# Nanobody substitutions against a Colletotrichum higginsianum ferric-chelate reductase

A binder on the face of a β-sheet must bury nonpolar surface while accommodating the polar and charged side chains that lie beside it. This site on the ferric-chelate reductase (NADPH) of Colletotrichum higginsianum posed that problem, with aromatic, aliphatic, acidic and basic residues mingled on strands bordered by loops and helices. The binder was a 125-residue nanobody. All structures and outcomes described here were computed, and none was tested experimentally.

Target sequence: MGHTFGRAYINHVTGTVQISVKLSRPLRFEAGQYLLLWIPRVRLFECHPFVVTSWADAEQSIADLFIKPRRGFTSSLIRYSHENVVPRLALFSGPHGVSVPVWDYEAVLMVATDNGISAQAPYLKKLVYGYNHCRGRTRQIHLVWQVTNLGIVHAAESILNPILNDDTLDDGYVHKRVPS

Starting nanobody: QVQLVESGGGSVQAGGSLRLSCAASGNIRGTNYMGWFRQGPGKEREGVASIHRYLDYPYYTDSVKGRFTISQDNAKNTIYLQMNSLKPEDTAMYFCAGLPLGRGDKLNPENYDYWGRGTQVTVSS

Co-folded model of the target and the binder:
Amino acid sequence: MGHTFGRAYINHVTGTVQISVKLSRPLRFEAGQYLLLWIPRVRLFECHPFVVTSWADAEQSIADLFIKPRRGFTSSLIRYSHENVVPRLALFSGPHGVSVPVWDYEAVLMVATDNGISAQAPYLKKLVYGYNHCRGRTRQIHLVWQVTNLGIVHAAESILNPILNDDTLDDGYVHKRVPS
Amino acid sequence: QVQLVESGGGSVQAGGSLRLSCAASGNIRGTNYMGWFRQGPGKEREGVASIHRYLDYPYYTDSVKGRFTISQDNAKNTIYLQMNSLKPEDTAMYFCAGLPLGRGDKLNPENYDYWGRGTQVTVSS
């Protein structure tokens, strides 16, 4: 019912796992939504939820995911990223989850710790997109990002820097705080 | 870092064909998407075609579907754009771009990190 076939390409970069899932049909994801993903080659009997870290004002045929490896399924993903990886059979369901309508507010405070920044990125992208297209009420975004490891900063820069480069909010204003 | 070098641009009459090439060098394993973008005189840069290099999945803007084909040769780290049935409105500077981390619309130039210098395509009527 909610599961369909896909192909998953798995890559490991700088302590972060990236998964590109080719969807059997295009889907629209709202900021904050996730997929349930099953990759039998990695773990035969496990499904796992992953926040879709990209956002676009369009349907997407490939969902891109950023994941911090942990014990179990997600750490197993590193092993398969080293095999000159061909795409793997996957099953998925989604989109799932509720998107919080942060664009209804003039000022938004975002707080993230370490890899939690990946869940904030879709919201940030949508807020910047909305402002640039005269949609939504948000005019200021404050981002507080607590980092326990500088390696996490390097891993996440590829997600954040393009969004920050596109910032055309009033006076180009997005605050970032990285307490050491 | 990734360096992108385009070639194959030139002048052609309407109805003609051209094939663009973009050779990538440097640390390209982490570059999941590559694409072709164009900028006509006085216009904003727009997406033409892009491809997920490992899933081998293409995207096309509507105005080029059926006429343009994006392809790749992984042994040479090169993508191509075969442009057939060219029209004067296809006249533009064509840029190759790379996106290491998949995000958002794959035909939106704002989502791409690495850029070549471009190659001119001129289609005369």

Residues are numbered sequentially along each chain, without an antibody numbering scheme. Each mutant was made from the best design so far and compared with it.

## Leucine 55 to isoleucine

The binder's Leu55, in CDR2, lay against target Arg7, Tyr9, Ser20, Lys22, Ile62 and Pro87, and formed a backbone hydrogen bond to Arg7. With isoleucine, predicted affinity was essentially unchanged, and leucine stayed. The isomer lost Arg7 and Pro87 but kept the other contacts, suggesting that nonpolar bulk in the middle of this patch sufficed.

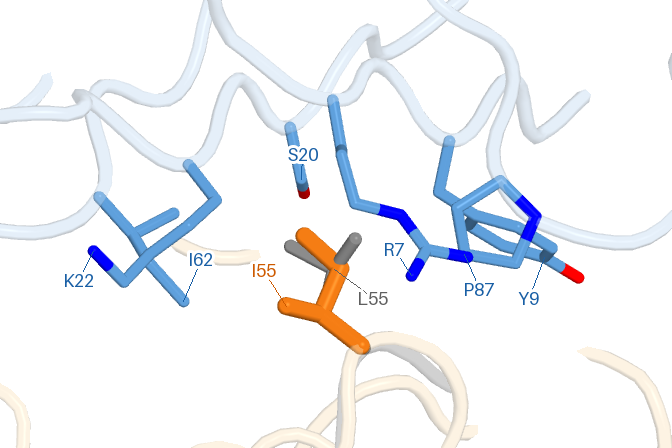
Leucine 55 to isoleucine beside target Arg7, Tyr9, Ile62 and Pro87, with the old side chain gray, the new one orange and target residues blue. These views use one predicted model apiece and draw its polar contacts as dashes; the discussion ignores those that don't recur across predictions.

## Leucine 55 to aspartate and glycine 104 to glutamine

This mutant changed the same leucine along with CDR3 Gly104, which grazed target Ser54, Trp55, Ala56 and Gln60. Predicted affinity fell sharply, and the pair was discarded. No reliable binding arrangement emerged. Burying a carboxylate against target Tyr9 and Ile62 was probably costly, although the glutamine may have contributed.

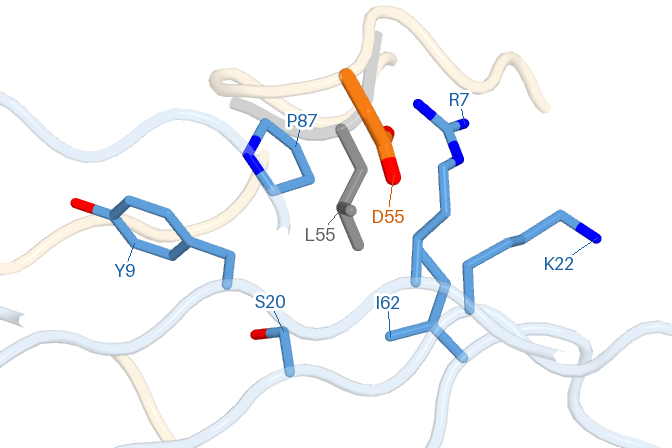
Leucine 55 to aspartate, laid onto the earlier pose near target Arg7, Tyr9, Lys22 and Ile62.

## Leucine 101 to phenylalanine

In CDR3, Leu101 touched target Gln18, Phe66 and Ser158. Phenylalanine was predicted to improve binding, and this mutant became the best design so far. The ring kept Gln18 and Phe66 and reached Ile19, Asp64 and Leu65, while the residue formed a backbone hydrogen bond to Ser158. Binder Pro100 and Gly102 also gained contacts, though Lys106 lost its salt bridge to target Asp64. The broader side chain probably covered the sheet more fully.

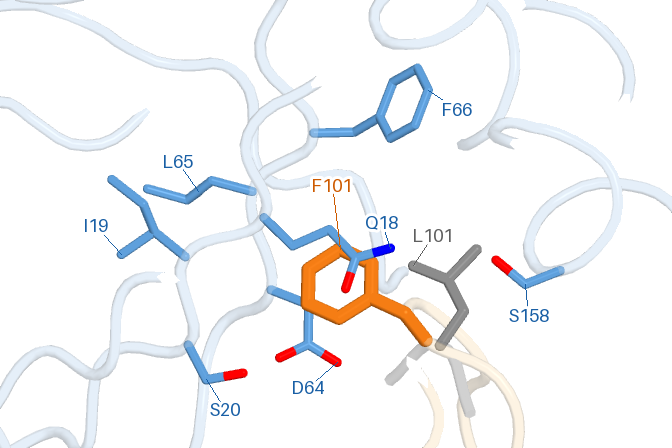
Leucine 101 to phenylalanine among target Gln18, Ile19, Asp64, Leu65, Phe66 and Ser158.

## Tyrosine 54 to arginine

Tyr54 of CDR2 rested on target Tyr9 and Val85. The arginine mutant was expected to be a much weaker binder and was dropped. It could not be placed on the target with confidence, perhaps because a flexible, charged side chain was a poor replacement for a ring against these largely nonpolar neighbors.

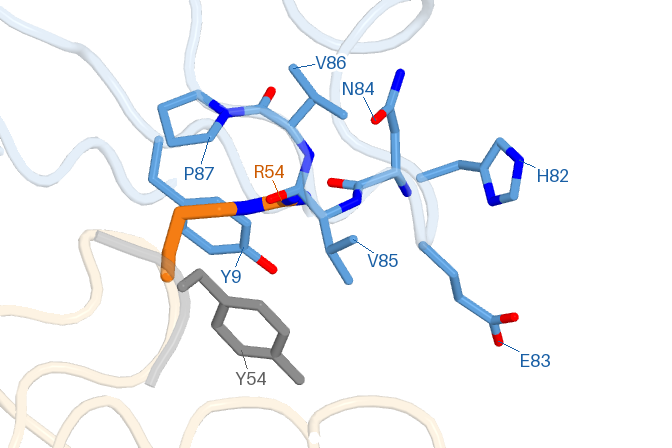
Tyrosine 54 to arginine, laid onto the earlier pose beside target Tyr9 and Val85.

## Leucine 55 to phenylalanine

Binder Leu55 still occupied the patch around target Tyr9 and Ile62. Phenylalanine was computed to be unfavorable and was not kept. It touched the same residues but lost the backbone hydrogen bond to Arg7. Despite new hydrogen bonds elsewhere, binder Tyr33 lost its bond to target Asp64, and binder Asn32 and His52 lost contact with Tyr9. Since isoleucine had given up Arg7 without penalty, disturbance of these neighbors by the larger ring seemed the likelier cause.

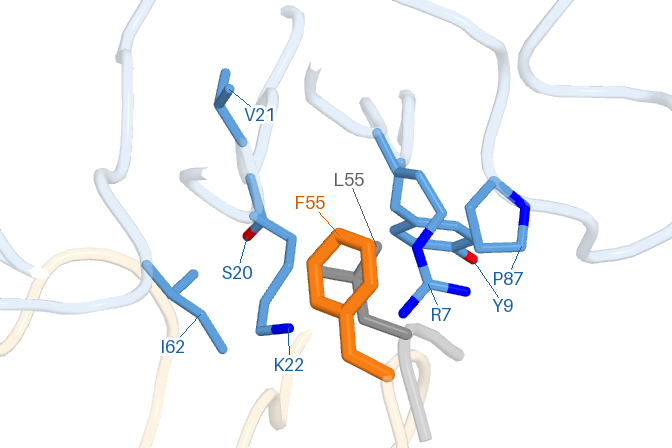
Leucine 55 to phenylalanine among target Arg7, Tyr9, Ser20, Lys22, Ile62 and Pro87.

## Glycine 30 to serine and aspartate 113 to glycine

Gly30 of CDR1 only brushed target Asn11, Val13 and Gln18, and Asp113 of CDR3 had no persistent partner. The calculation was indifferent to the pair, which was not adopted. Neither new residue held a contact, as might be expected of peripheral positions. Binder Arg29 reached target Glu83 and the Lys106 salt bridge returned, without net benefit.

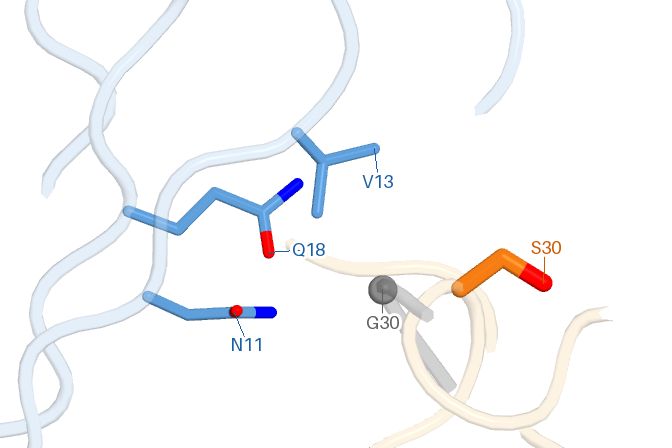
Glycine 30 to serine near target Asn11, Val13 and Gln18.

## Tyrosine 33 to lysine

In CDR1, Tyr33 leaned on target Ile62 and hydrogen-bonded to Asp64. Lysine was predicted to impair binding severely, so tyrosine remained. No dependable complex was obtained. Although lysine could in principle pair with the aspartate, it apparently could not replace a rigid ring carrying a hydroxyl.

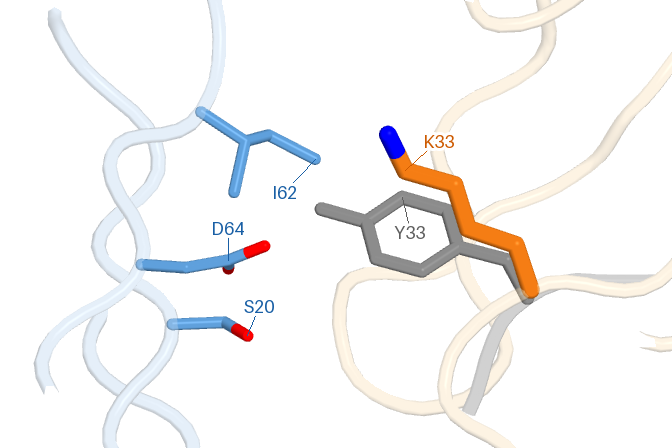
Tyrosine 33 to lysine, laid onto the earlier pose near target Ser20, Ile62 and Asp64.

## Proline 100 to glycine

The binder's Pro100 sat against target Ser158. Glycine left predicted affinity about level and was not carried forward. That contact disappeared, and the adjacent Phe101 lost target Ile19 and its bond to Ser158 but gained Ile159. Binder Lys106 again paired with Asp64, so the losses and gains may have offset each other.

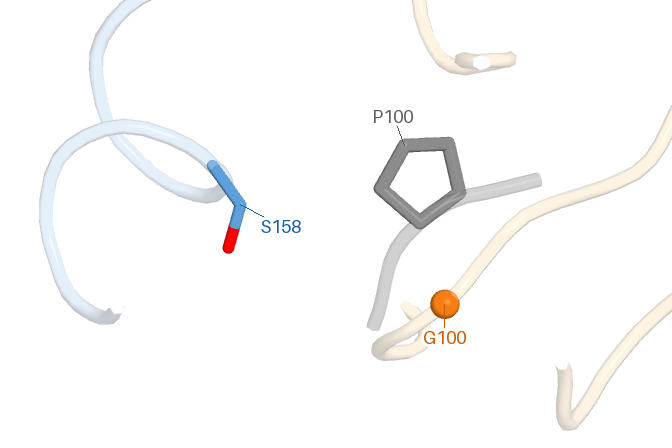
Proline 100 to glycine beside target Ser158.

## Phenylalanine 101 to glutamine and glycine 102 to glutamate

Binder Phe101 covered target Gln18, Ile19 and Asp64 through Phe66, while the backbone of Gly102 hydrogen-bonded to Lys125. The double substitution was strongly disfavored by the calculation and was abandoned. Its position on the target was uncertain. Losing the ring, adding an acid near Asp64 or restricting the glycine backbone could each have been responsible.

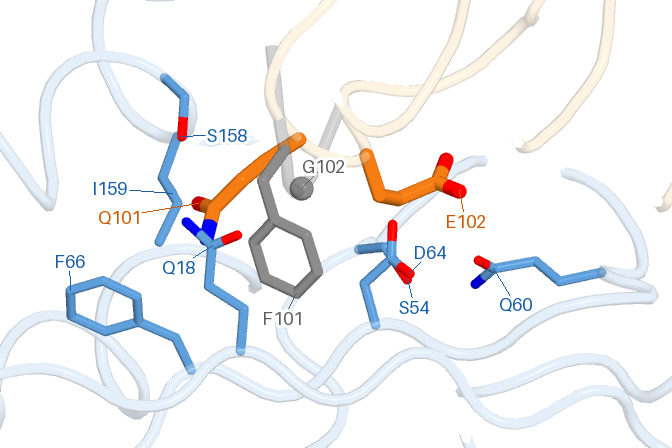
Phenylalanine 101 to glutamine and glycine 102 to glutamate, laid onto the earlier pose near target Gln18, Asp64, Phe66 and Ser158.

## Tyrosine 57 to aspartate and arginine 103 to proline

Tyr57 of CDR2 touched target Lys22, Ser61 and Ile62, with a hydrogen bond to Ser61. Arg103 of CDR3 lay along Ser158 and Pro162 and bonded to the Ser158 backbone. Predicted affinity rose, and both substitutions were carried forward. Asp57 kept the Ser61 bond and Ile62 contact, whereas Pro103 only skimmed Asp64 and Lys125. Binder Phe101 shifted toward target Ile159, Lys106 bonded to Ser61, and Asn111 met Pro162. An acid near Lys22 or a stiffer CDR3 may have helped, but their effects could not be separated.

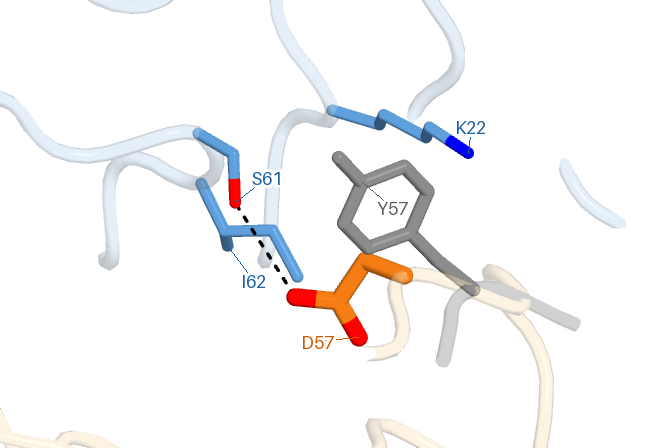
Tyrosine 57 to aspartate beside target Lys22, Ser61 and Ile62.

## Lysine 106 to arginine

Lys106 of CDR3 now hydrogen-bonded to target Ser61. The arginine mutant was expected to be a stronger binder and became the best design so far. Arg106 kept that bond, while binder Arg29, Asn32 and Asp57 lost interactions with target Asn11, Tyr9 and Ser61, respectively. A guanidinium group offers more hydrogen-bonding geometries than an amine, but the contacts did not explain the gain.

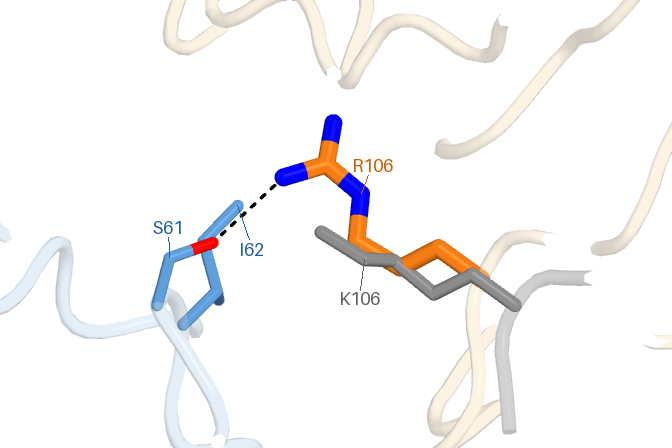
Lysine 106 to arginine beside target Ser61 and Ile62.

## Tyrosine 33 to leucine

At this stage binder Tyr33 lay against target Ile62 and Asp64, still hydrogen-bonding to the latter. With leucine, predicted affinity fell steeply, and the mutant was set aside. Leu33 made no lasting contact, suggesting that hydrophobicity alone could not replace the reach and hydroxyl of tyrosine.

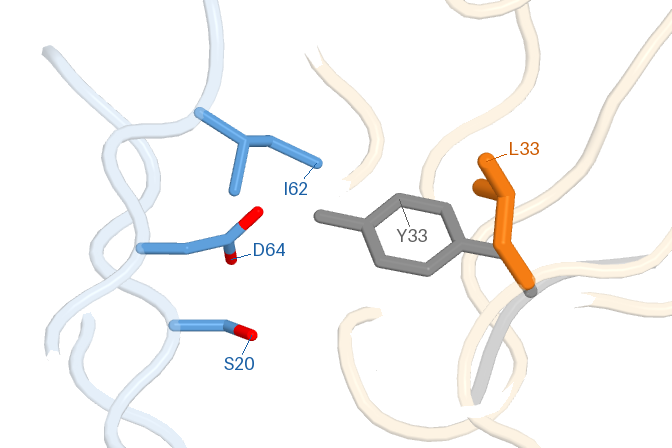
Tyrosine 33 to leucine near target Ser20, Ile62 and Asp64.

## Phenylalanine 101 to histidine and glycine 102 to arginine

Binder Phe101 contacted target Gln18, Asp64, Leu65, Phe66 and Ile159, and Gly102 lightly touched Ser54, Asp64 and Lys125. This pair was computed to be highly unfavorable and was not retained. The nanobody shifted, leaving His101 against target Val13. Arg102 formed a salt bridge with Asp64, but binder Tyr33 lost that residue and His52 lost its bond to Ser20. The new ion pair apparently could not repay the disruption, for which neither substitution could be singled out.

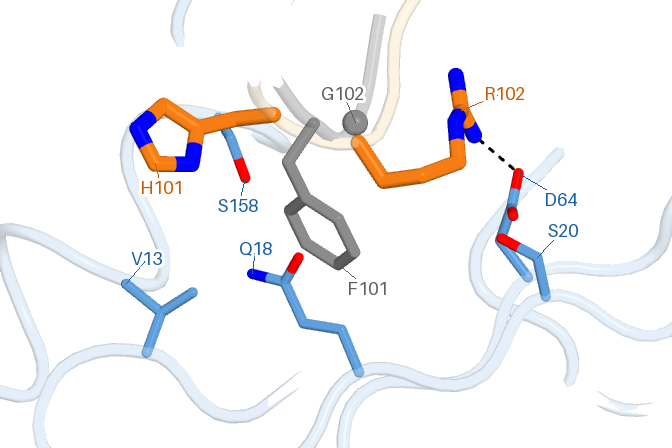
Phenylalanine 101 to histidine and glycine 102 to arginine, with the old binder laid onto the new pose near target Val13, Gln18 and Asp64.

## Leucine 99 to isoleucine

Leu99 of CDR3 made only glancing contact with target Ser158. Isoleucine was computed to be roughly neutral, and leucine stayed. Ile99 brushed Ser158 and Pro162, probably too lightly for its branching to matter.

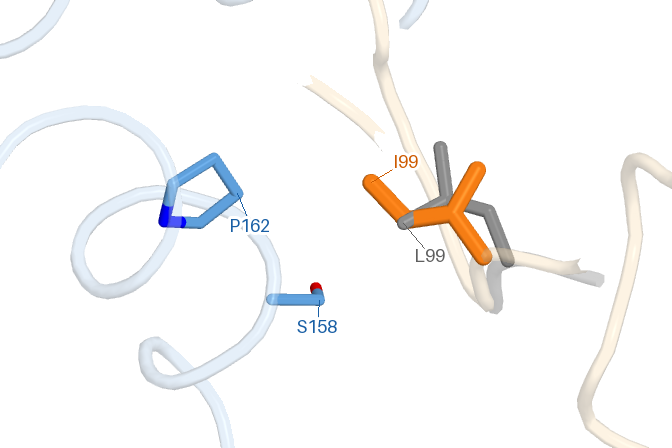
Leucine 99 to isoleucine near target Ser158 and Pro162.

## Aspartate 57 to isoleucine

Binder Asp57 by now formed a salt bridge with target Lys22 and touched Ile62. Isoleucine was predicted to impair binding greatly and was rejected. The calculation gave no trustworthy placement. Tyrosine and aspartate had each offered a polar group to Ser61 or Lys22, which a purely aliphatic side chain could not do, and this may explain the loss.

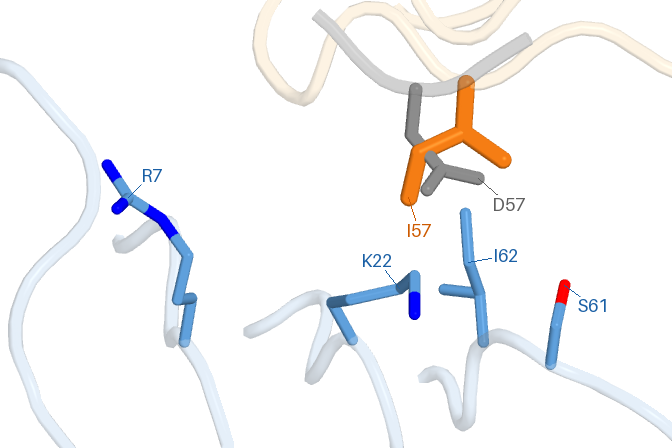
Aspartate 57 to isoleucine, laid onto the earlier pose near target Arg7, Lys22, Ser61 and Ile62.

## Tyrosine 33 to asparagine

The binder's Tyr33 still spanned target Ile62 and Asp64. Asparagine was disfavored by the calculation, though less heavily than lysine or leucine had been, and was not kept. Asn33 held no regular contact, and binder Arg106 came close to the like-charged target Lys22. The amide was probably too short to reproduce the bond to Asp64.

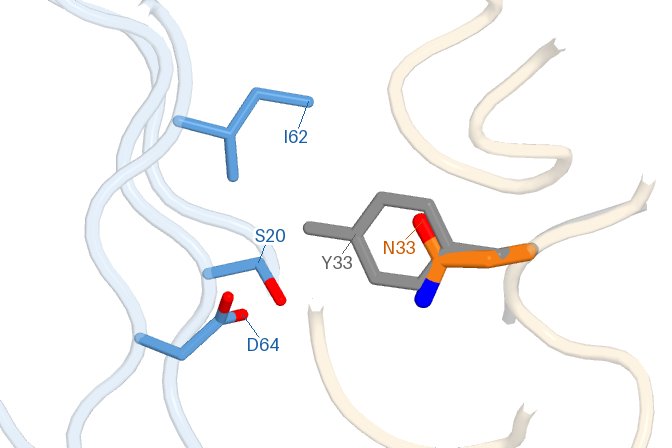
Tyrosine 33 to asparagine near target Ser20, Ile62 and Asp64.

## What the target asks of a binder

The best design overall combined leucine 101 to phenylalanine, tyrosine 57 to aspartate, arginine 103 to proline and lysine 106 to arginine. It was expected to be a much stronger binder than the starting nanobody, and its interface was predicted with confidence.

Final nanobody: QVQLVESGGGSVQAGGSLRLSCAASGNIRGTNYMGWFRQGPGKEREGVASIHRYLDDPYYTDSVKGRFTISQDNAKNTIYLQMNSLKPEDTAMYFCAGLPFGPGDRLNPENYDYWGRGTQVTVSS

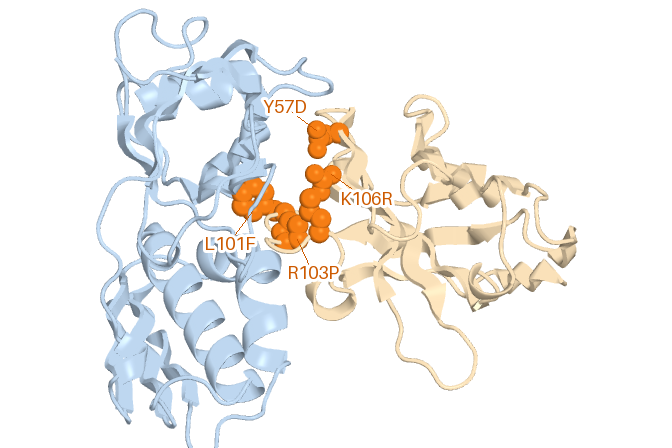
The whole final complex, with the target pale blue, the binder pale orange and side chains that differ from the start as orange spheres.

The predictions favored aromatic side chains at three binder positions: Phe101 over target Gln18, Leu65, Phe66 and Ile159, Tyr54 against Tyr9, and Tyr33 on Ile62 with its hydroxyl reaching Asp64. Position 55 suited a medium-sized aliphatic residue, either leucine or isoleucine. Binder His52, which was never varied, touched the same patch and bonded to target Ser20.

Around this core, the predictions favored a polar partner for target Lys22 or Ser61 at position 57, with aspartate adopted alongside Pro103, and arginine over lysine at 106 for the bond to Ser61. Positions 30, 99, 100 and 113 tolerated the changes tried, without gain. The substitutions to avoid, on this computed evidence, were those that replaced Tyr33, put arginine at 54, enlarged 55 or made 57 purely nonpolar, together with the pairs that brought charge to 55 or exchanged Phe101 and Gly102 for polar and charged residues.